Biochemist: How can a nanobody grip a surface that mixes greasy side chains, charged groups and exposed backbone, when every polar group it buries must give up water? Our target is a polymerase beta nucleotidyltransferase domain-containing protein from Bacillota.

Target sequence: MPIHLPARVLRDISGFAAKNHIQRIILFGSRARGTHTERSDIDIAVSGGDFDSFYRDIKNDVHSLLMFDVVNLDDGISEELQKELDRDGVVIYEKTR

Starting nanobody: EVKLVESGGGLVQPGGSLRLSCAASGFTFSWSSMAWYRQTPGKQRDLVADIDSDGSTDWGDSVKGRFTISRDNTKNTVYLQMNSLKPEDTAVYYCTAVMFKSPTVKLLIESWGQGTQVTVSS

Predicted complex (target, then binder):
Amino acid sequence: MPIHLPARVLRDISGFAAKNHIQRIILFGSRARGTHTERSDIDIAVSGGDFDSFYRDIKNDVHSLLMFDVVNLDDGISEELQKELDRDGVVIYEKTR
Amino acid sequence: EVKLVESGGGLVQPGGSLRLSCAASGFTFSWSSMAWYRQTPGKQRDLVADIDSDGSTDWGDSVKGRFTISRDNTKNTVYLQMNSLKPEDTAVYYCTAVMFKSPTVKLLIESWGQGTQVTVSS
Repeated sequence: MPIHLPARVLRDISGFAAKNHIQRIILFGSRARGTHTERSDIDIAVSGGDFDSFYRDIKNDVHSLLMFDVVNLDDGISEELQKELDRDGVVIYEKTR
Repeated sequence: EVKLVESGGGLVQPGGSLRLSCAASGFTFSWSSMAWYRQTPGKQRDLVADIDSDGSTDWGDSVKGRFTISRDNTKNTVYLQMNSLKPEDTAVYYCTAVMFKSPTVKLLIESWGQGTQVTVSS
């Protein structure tokens, strides 16, 4: 399955995730399905760690002009989103230690 | 084993051109996202350019309009064409790849080459 996320964006997400002690990040939406355009949002679902600080880093410091949709899994999510994550989700970060 | 091998670096005069190559093996190249970064001593690695699996590209601000990234999926190779080179382009240039950890695990990982030196001096 092709990857639809620029390497520099993944590097930024991973660095912010490690900094803020995030446990897992799952890519979803059109980029996870491969139906996206170059201008499509980056949709990520985040669990664990300091979500507010991670969210701030993404909105302020990521090296991309694309819009991010950042969802906190720890706050509970709709059945529709859970089904989408189960169907299409791609784990792009997982804390190993 | 994932391998990324950069080549094409060297010494060039200001205003000159250079083409870097990065030969990749050990993963499904056509599905990967590829990028070039550069680093000067004592500084953080800076994005130069990236290219997605579908050929979409982006550039760092400092090189926009002067460098072109491309890929050849039949040769498992990504290229960086560098034109109008300036002394501030002097750095070690690194090829990077983002790929799946395995065919059965949807977990993305990042790998880096060893780098190739580009020196721009009169």

Structural biologist: The structures and binding changes alike come from computation, not measurement. Numbering runs sequentially along each chain, without an antibody scheme. Each mutant is compared with the parent sequence, the best nanobody up to that point.

Biochemist: What does S to Y at position 32, in CDR1, do?

Structural biologist: The starting nanobody has no reliable placement, so S32 has no assignable partners. Tyrosine is predicted to be harmful. The placement stays uncertain, leaving no contacts to explain why.

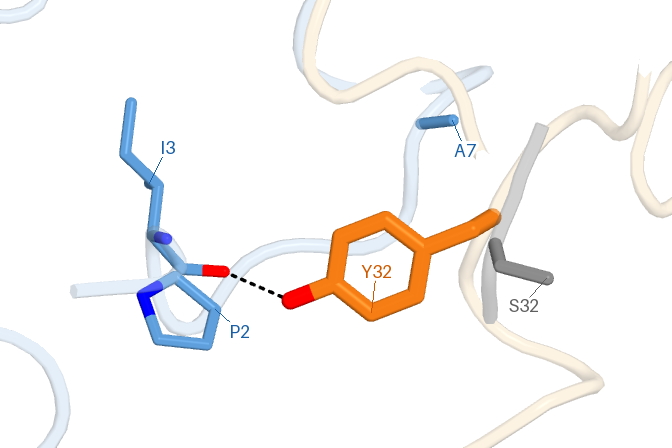
S to Y at position 32 near target P2, I3 and A7, with the old binder overlaid on the new pose, the old side chain gray, the new orange and target residues blue. Dashes in these pictures mark polar contacts in a single prediction; some don't hold up in repeat predictions, and the text doesn't count them.

Biochemist: And K to P at position 106, in CDR3?

Structural biologist: K106 likewise has no dependable contacts. This mutant is less likely to bind, by the model, and its docking is too uncertain to interpret.

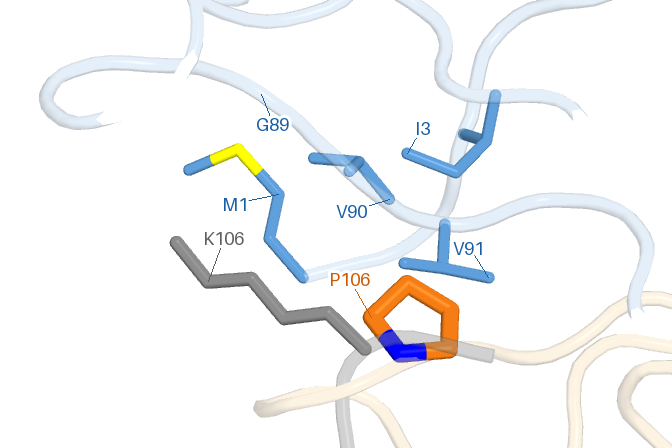
K to P at position 106, with target G89, V90 and V91.

Biochemist: What about L to Q at position 107?

Structural biologist: L107 cannot be placed either. The mutation is predicted to be very helpful and enters the parent sequence. A credible complex appears, with Q107 against target V91. Perhaps this partly exposed spot suits a polar tip, though that contact alone hardly explains the gain.

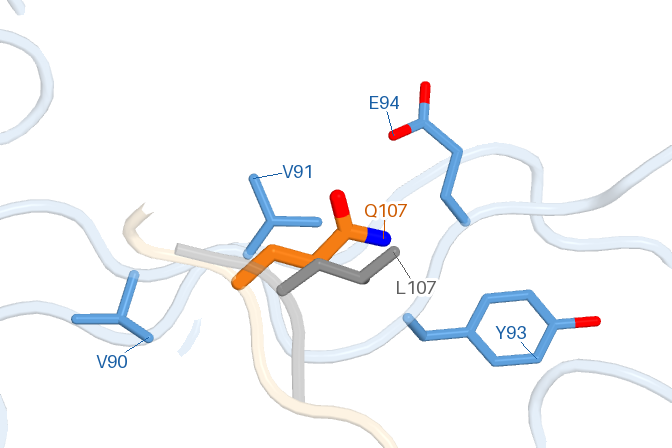
L to Q at position 107, with target V91, Y93 and E94.

Biochemist: F to Y at position 100?

Structural biologist: F100, in CDR3, rests against target M1 and I3. Tyrosine makes binding more likely, by the model, and is kept. The ring preserves that packing and gains a hydrogen bond to the M1 backbone, plausibly through its added hydroxyl.

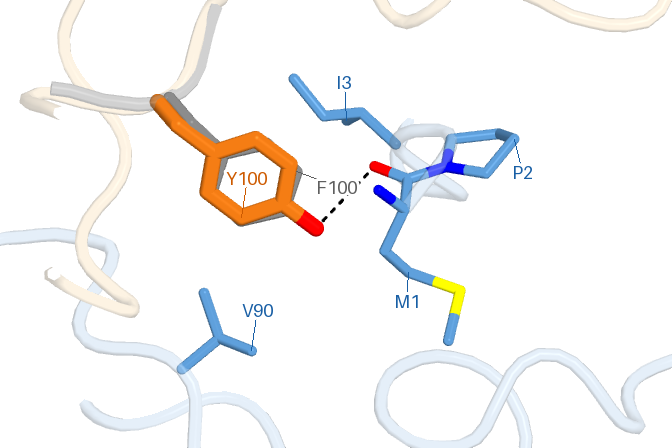
F to Y at position 100, with target M1, P2 and I3.

Biochemist: Take M to G at position 34 with L to Y at position 108.

Structural biologist: M34 in CDR1 grazes target A7. L108 in CDR3 nestles against target I3, V90 and I92, pairing backbones with V91. Together the mutations are predicted to be very harmful. Y108 keeps those partners, while G34 has no stable contact. Tyrosine may crowd the patch, or glycine may loosen the nanobody's core.

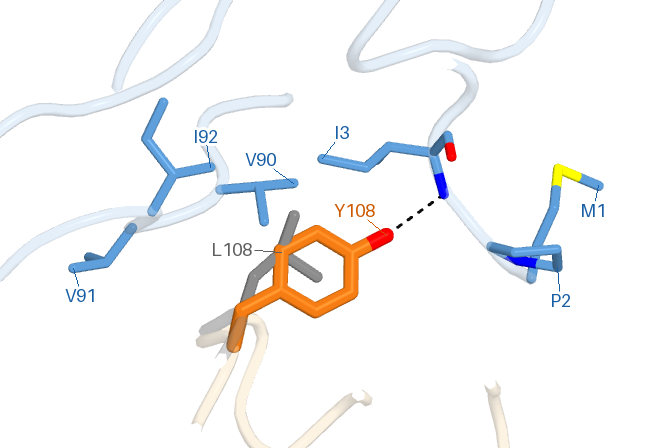
L to Y at position 108, with target I3, V90, V91 and I92.

Biochemist: How about Y to F at position 100 with L to I at position 108?

Structural biologist: Y100 holds target M1 and I3, and L108 covers the neighboring hydrophobic patch. This mutant is far less likely to bind, by the model. F100 loses the bond to M1, while I108 retains leucine's partners. The missing hydroxyl probably matters, and isoleucine's branching may also fit poorly.

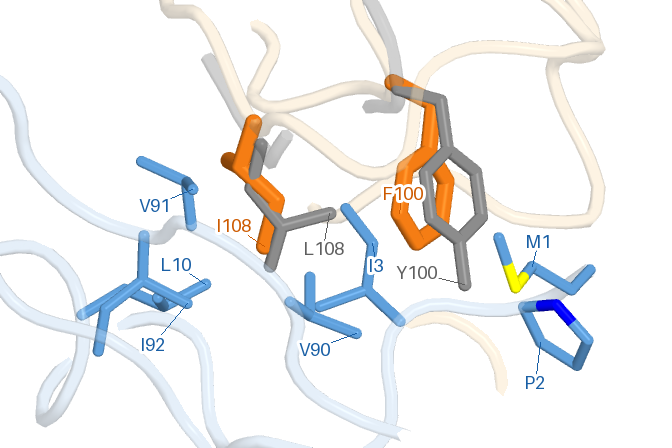
L to I at position 108 and Y to F at position 100, with target M1, I3, V90 and I92.

Biochemist: A to D at position 35, plus S to P at position 53?

Structural biologist: A35 in CDR1 brushes target A7, and S53 in CDR2 hydrogen-bonds to the target's I3 backbone. The pair is predicted to be strongly harmful. D35 gains a salt bridge to target R11, while P53 meets target P2 but loses serine's bond. That loss, or the cost of burying a carboxylate, may outweigh the bridge.

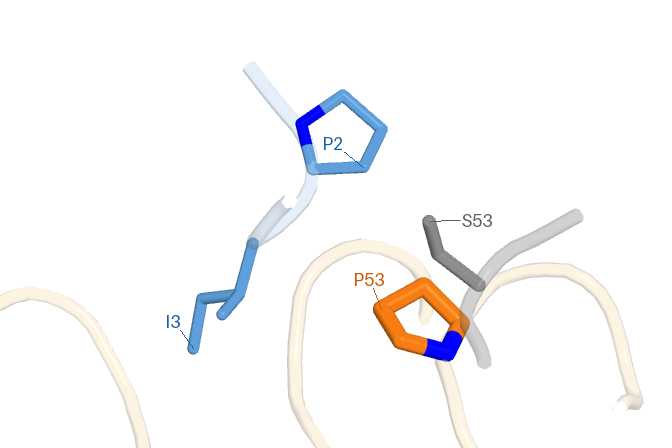
S to P at position 53, with target P2 and I3.

Biochemist: What happens with W to L at position 31?

Structural biologist: W31, in CDR1, lies against target M1 and P2 and pairs backbones with I3. Binding becomes less likely, by the model. Leucine keeps the same partners, so the broad indole may simply cover them better.

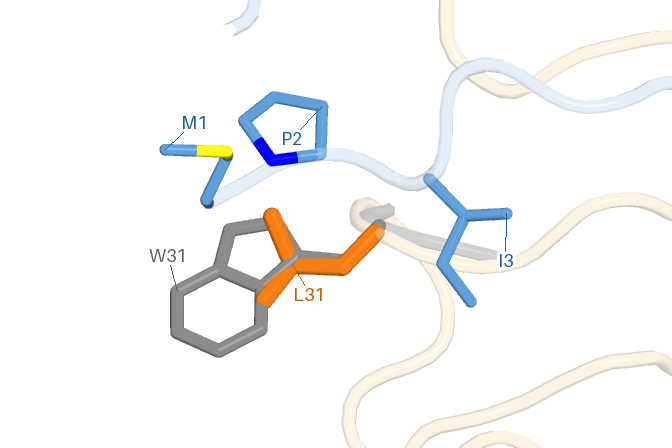
W to L at position 31, with target M1, P2 and I3.

Biochemist: And M to V at position 34?

Structural biologist: M34 scarcely reaches target A7. Valine is predicted to be harmless but offers no gain, so methionine stays. V34 is equally peripheral, suggesting little direct role at the interface.

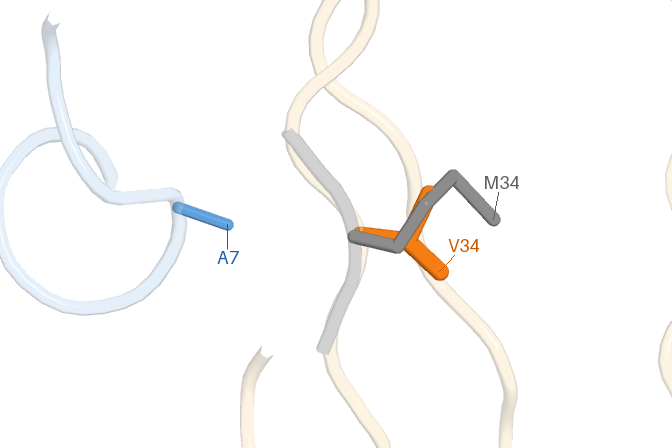
M to V at position 34, with target A7.

Biochemist: S to Y at position 33?

Structural biologist: S33 hydrogen-bonds to the target's L5 backbone and touches A7. The mutant is about as likely to bind, by the model, and is not adopted. Y33 adds packing and a bond to the target's I3 backbone, but nanobody W31 loses its own bond there. Gains and losses may cancel.

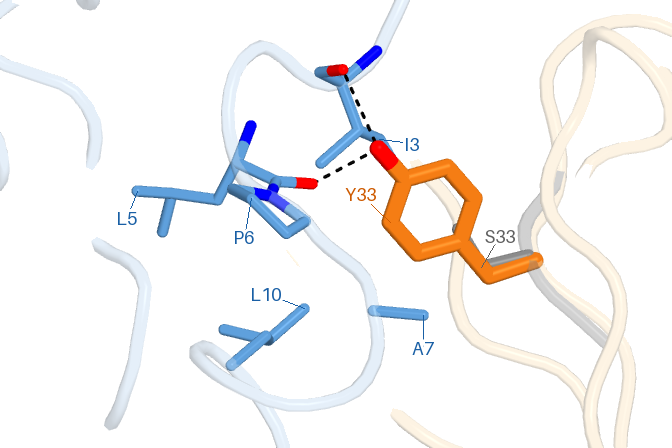
S to Y at position 33 near target I3, L5 and A7, with the old binder overlaid on the new pose.

Biochemist: What does K to P at position 106 do in the current parent sequence?

Structural biologist: K106 now touches target V90, pairs backbones with V91 and hydrogen-bonds to the R87 backbone. Proline is predicted to be harmful here too. It keeps the valine contacts but loses R87, probably because its short ring lacks lysine's reach and donor group.

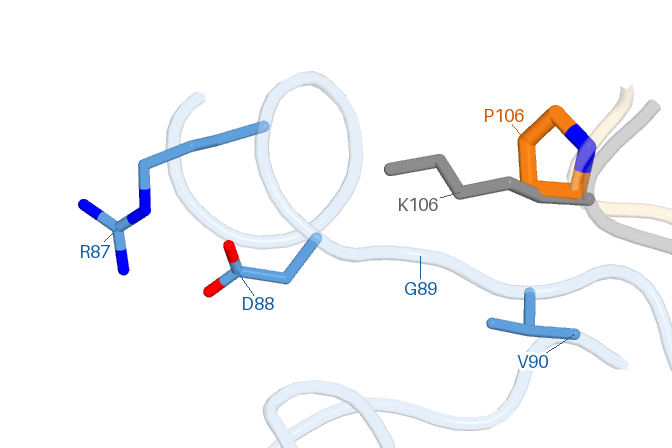
K to P at position 106, with target R87, D88, G89 and V90.

Biochemist: Consider K to R at position 106 with Q to T at position 107.

Structural biologist: K106 reaches the target's R87 backbone, and Q107 leans on target V91. By the model, this mutant is less likely to bind. R106 bonds instead to the backbone of target A32, D88 and G89, while T107 still meets V91. These contacts don't explain the decline or single out either mutation.

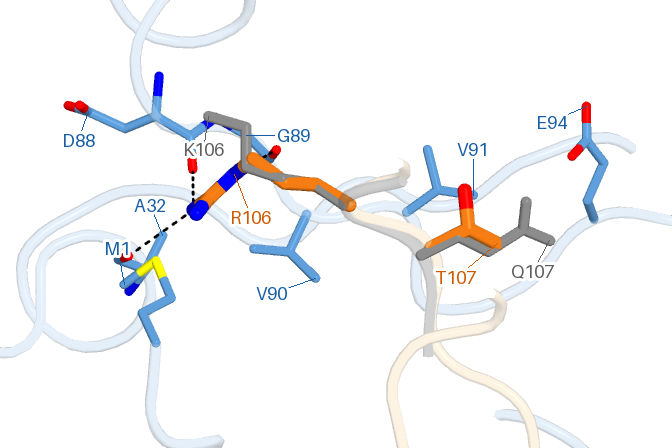
K to R at position 106 and Q to T at position 107, with target A32, D88, G89 and V91.

Biochemist: A to V at position 35?

Structural biologist: A35 only skims target A7. Valine is predicted to be harmful. It grazes target R11, while nanobody S33 loses its hold on target L5 and A7, so the added bulk may displace neighboring contacts.

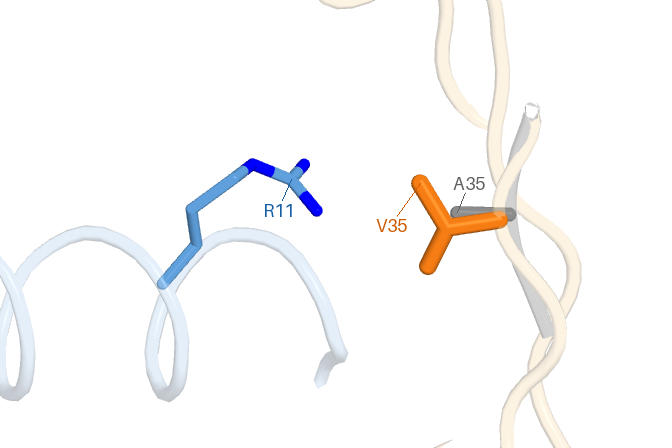
A to V at position 35 near target R11, with the old binder overlaid on the new pose.

Biochemist: What about Y to E at position 100?

Structural biologist: Y100 covers target M1 and I3 and bonds to the M1 backbone. Glutamate makes binding far less likely, by the model, and no reliable complex remains. A carboxylate is presumably a poor substitute for a ring against these nonpolar side chains.

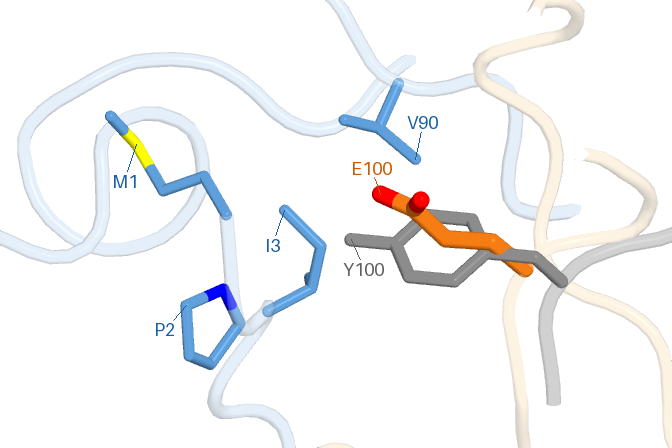
Y to E at position 100, with target M1, I3 and V90.

Biochemist: And L to W at position 108?

Structural biologist: L108 sits among target I3, V90 and I92. Tryptophan is predicted to be severely harmful. The nanobody can no longer be placed with confidence, perhaps because the indole is too large.

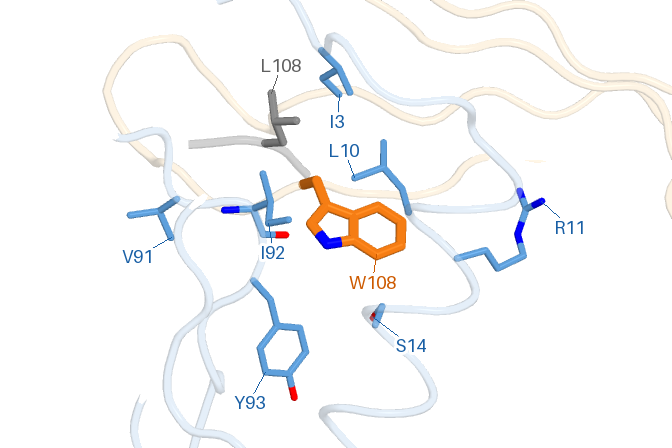
L to W at position 108, with target I3, L10 and I92.

Biochemist: How does L to V at position 108 compare?

Structural biologist: It replaces the same leucine contacts, and the mutant is much less likely to bind, by the model. V108 keeps the backbone pairing and touches target I3, L10 and I92, but loses V90. With larger, smaller and isomeric replacements all faring badly, some in pairs, leucine's shape seems important.

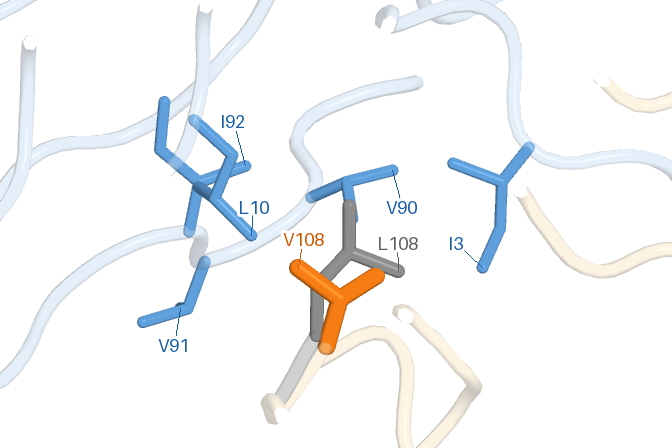
L to V at position 108, with target I3, L10, V90 and I92.

Biochemist: Y to F at position 100 together with K to P at position 106?

Structural biologist: Y100 and K106 bond to the target backbone at M1 and R87, respectively. The combination is predicted to be harmful. Packing survives but both bonds disappear, consistent with the single-mutation comparisons.

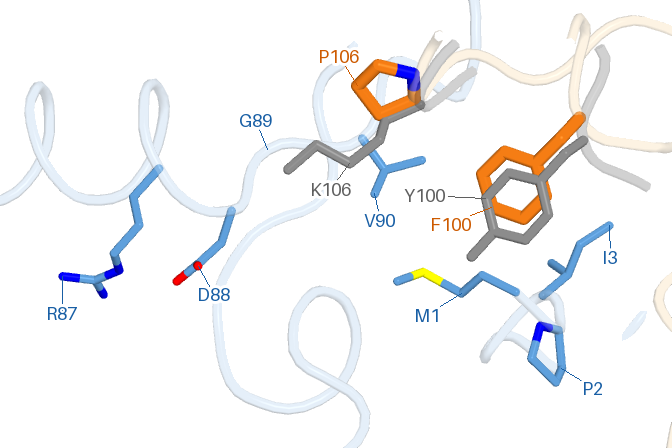
Y to F at position 100 and K to P at position 106, with target M1, I3, R87 and V90.

Biochemist: What of S to T at position 53 with V to A at position 98?

Structural biologist: S53 bonds to the target's I3 backbone, and V98 in CDR3 contacts target I3, A7 and L10. Binding is far less likely, by the model. The nanobody shifts, T53 has no lasting contact, and A98 merely brushes target R11. Either the lost bond or the lost packing could be responsible.

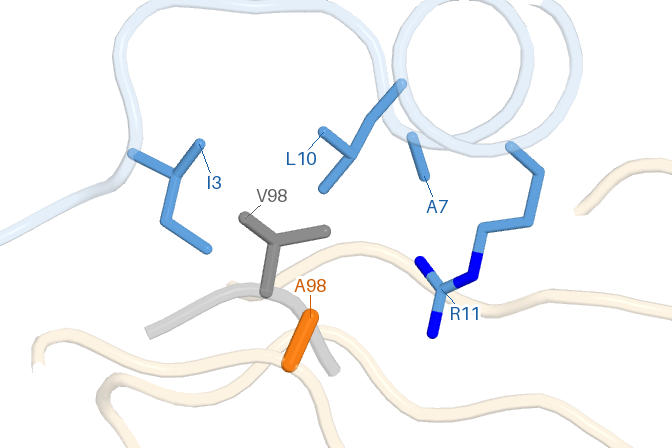
V to A at position 98, with target I3, A7, L10 and R11.

Biochemist: And D to N at position 52 with V to Y at position 98?

Structural biologist: D52 in CDR2 rests on target P6, and V98 on target I3, A7 and L10. This pair is predicted to be helpful, and both are kept. N52 stays on P6, while Y98 lies along target A7, L10 and R11 and bonds to the R11 backbone. Tyrosine's reach may help, but so may removing aspartate's charge.

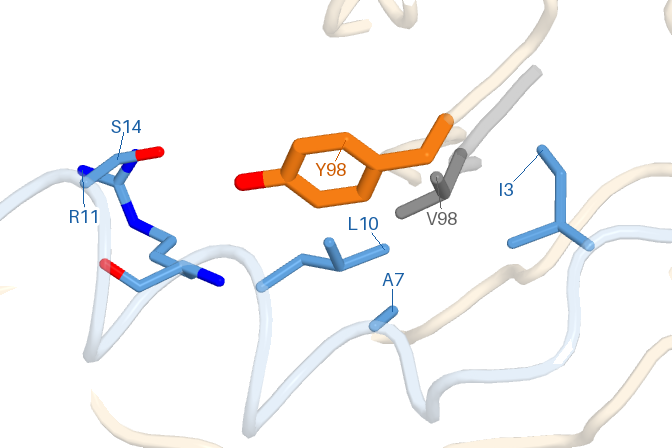
V to Y at position 98, with target A7, L10, R11 and S14.

Biochemist: Which sequence comes out best overall?

Structural biologist: The one carrying N52, Y98, Y100 and Q107. By the model, it is far more likely to bind than the starting nanobody, and its predicted interface is confident.

Final nanobody: EVKLVESGGGLVQPGGSLRLSCAASGFTFSWSSMAWYRQTPGKQRDLVADINSDGSTDWGDSVKGRFTISRDNTKNTVYLQMNSLKPEDTAVYYCTAYMYKSPTVKQLIESWGQGTQVTVSS

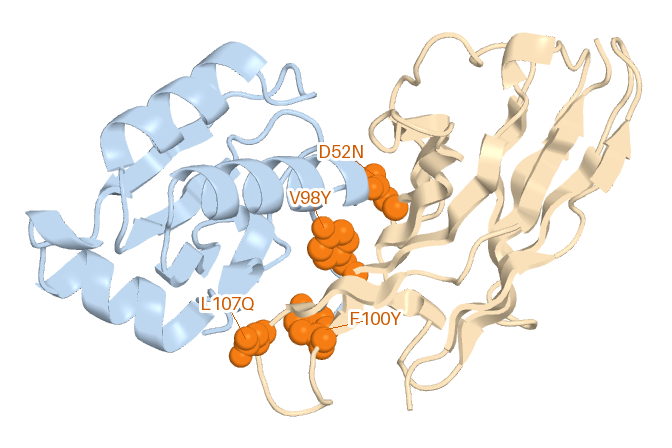
The whole final complex, with the target pale blue, the binder pale orange and side chains that differ from the start as orange spheres.

Biochemist: So what does this target want from a binder?

Structural biologist: The predictions favor fitted nonpolar packing alongside hydrogen bonds to the target backbone. In CDR3, that means leucine at 108 for the hydrophobic patch, tyrosine at 100 for the target's N terminus, and lysine at 106 for the backbone of target R87. Glutamine at 107 brings the largest predicted gain and ends up bonded to target E94. Tyrosine at 98 suits the target helix, though it is supported only together with asparagine at 52.

Elsewhere on the nanobody, they favor a broad ring at 31, a small residue at 35 and probably serine at 53. Nanobody D50 and D58 form salt bridges with target R8, as nanobody E110 does with target R11, although no mutant tests them. Avoid reshaping L108, placing an acid at 100 or proline at 106, and assuming that an extra contact means better predicted binding.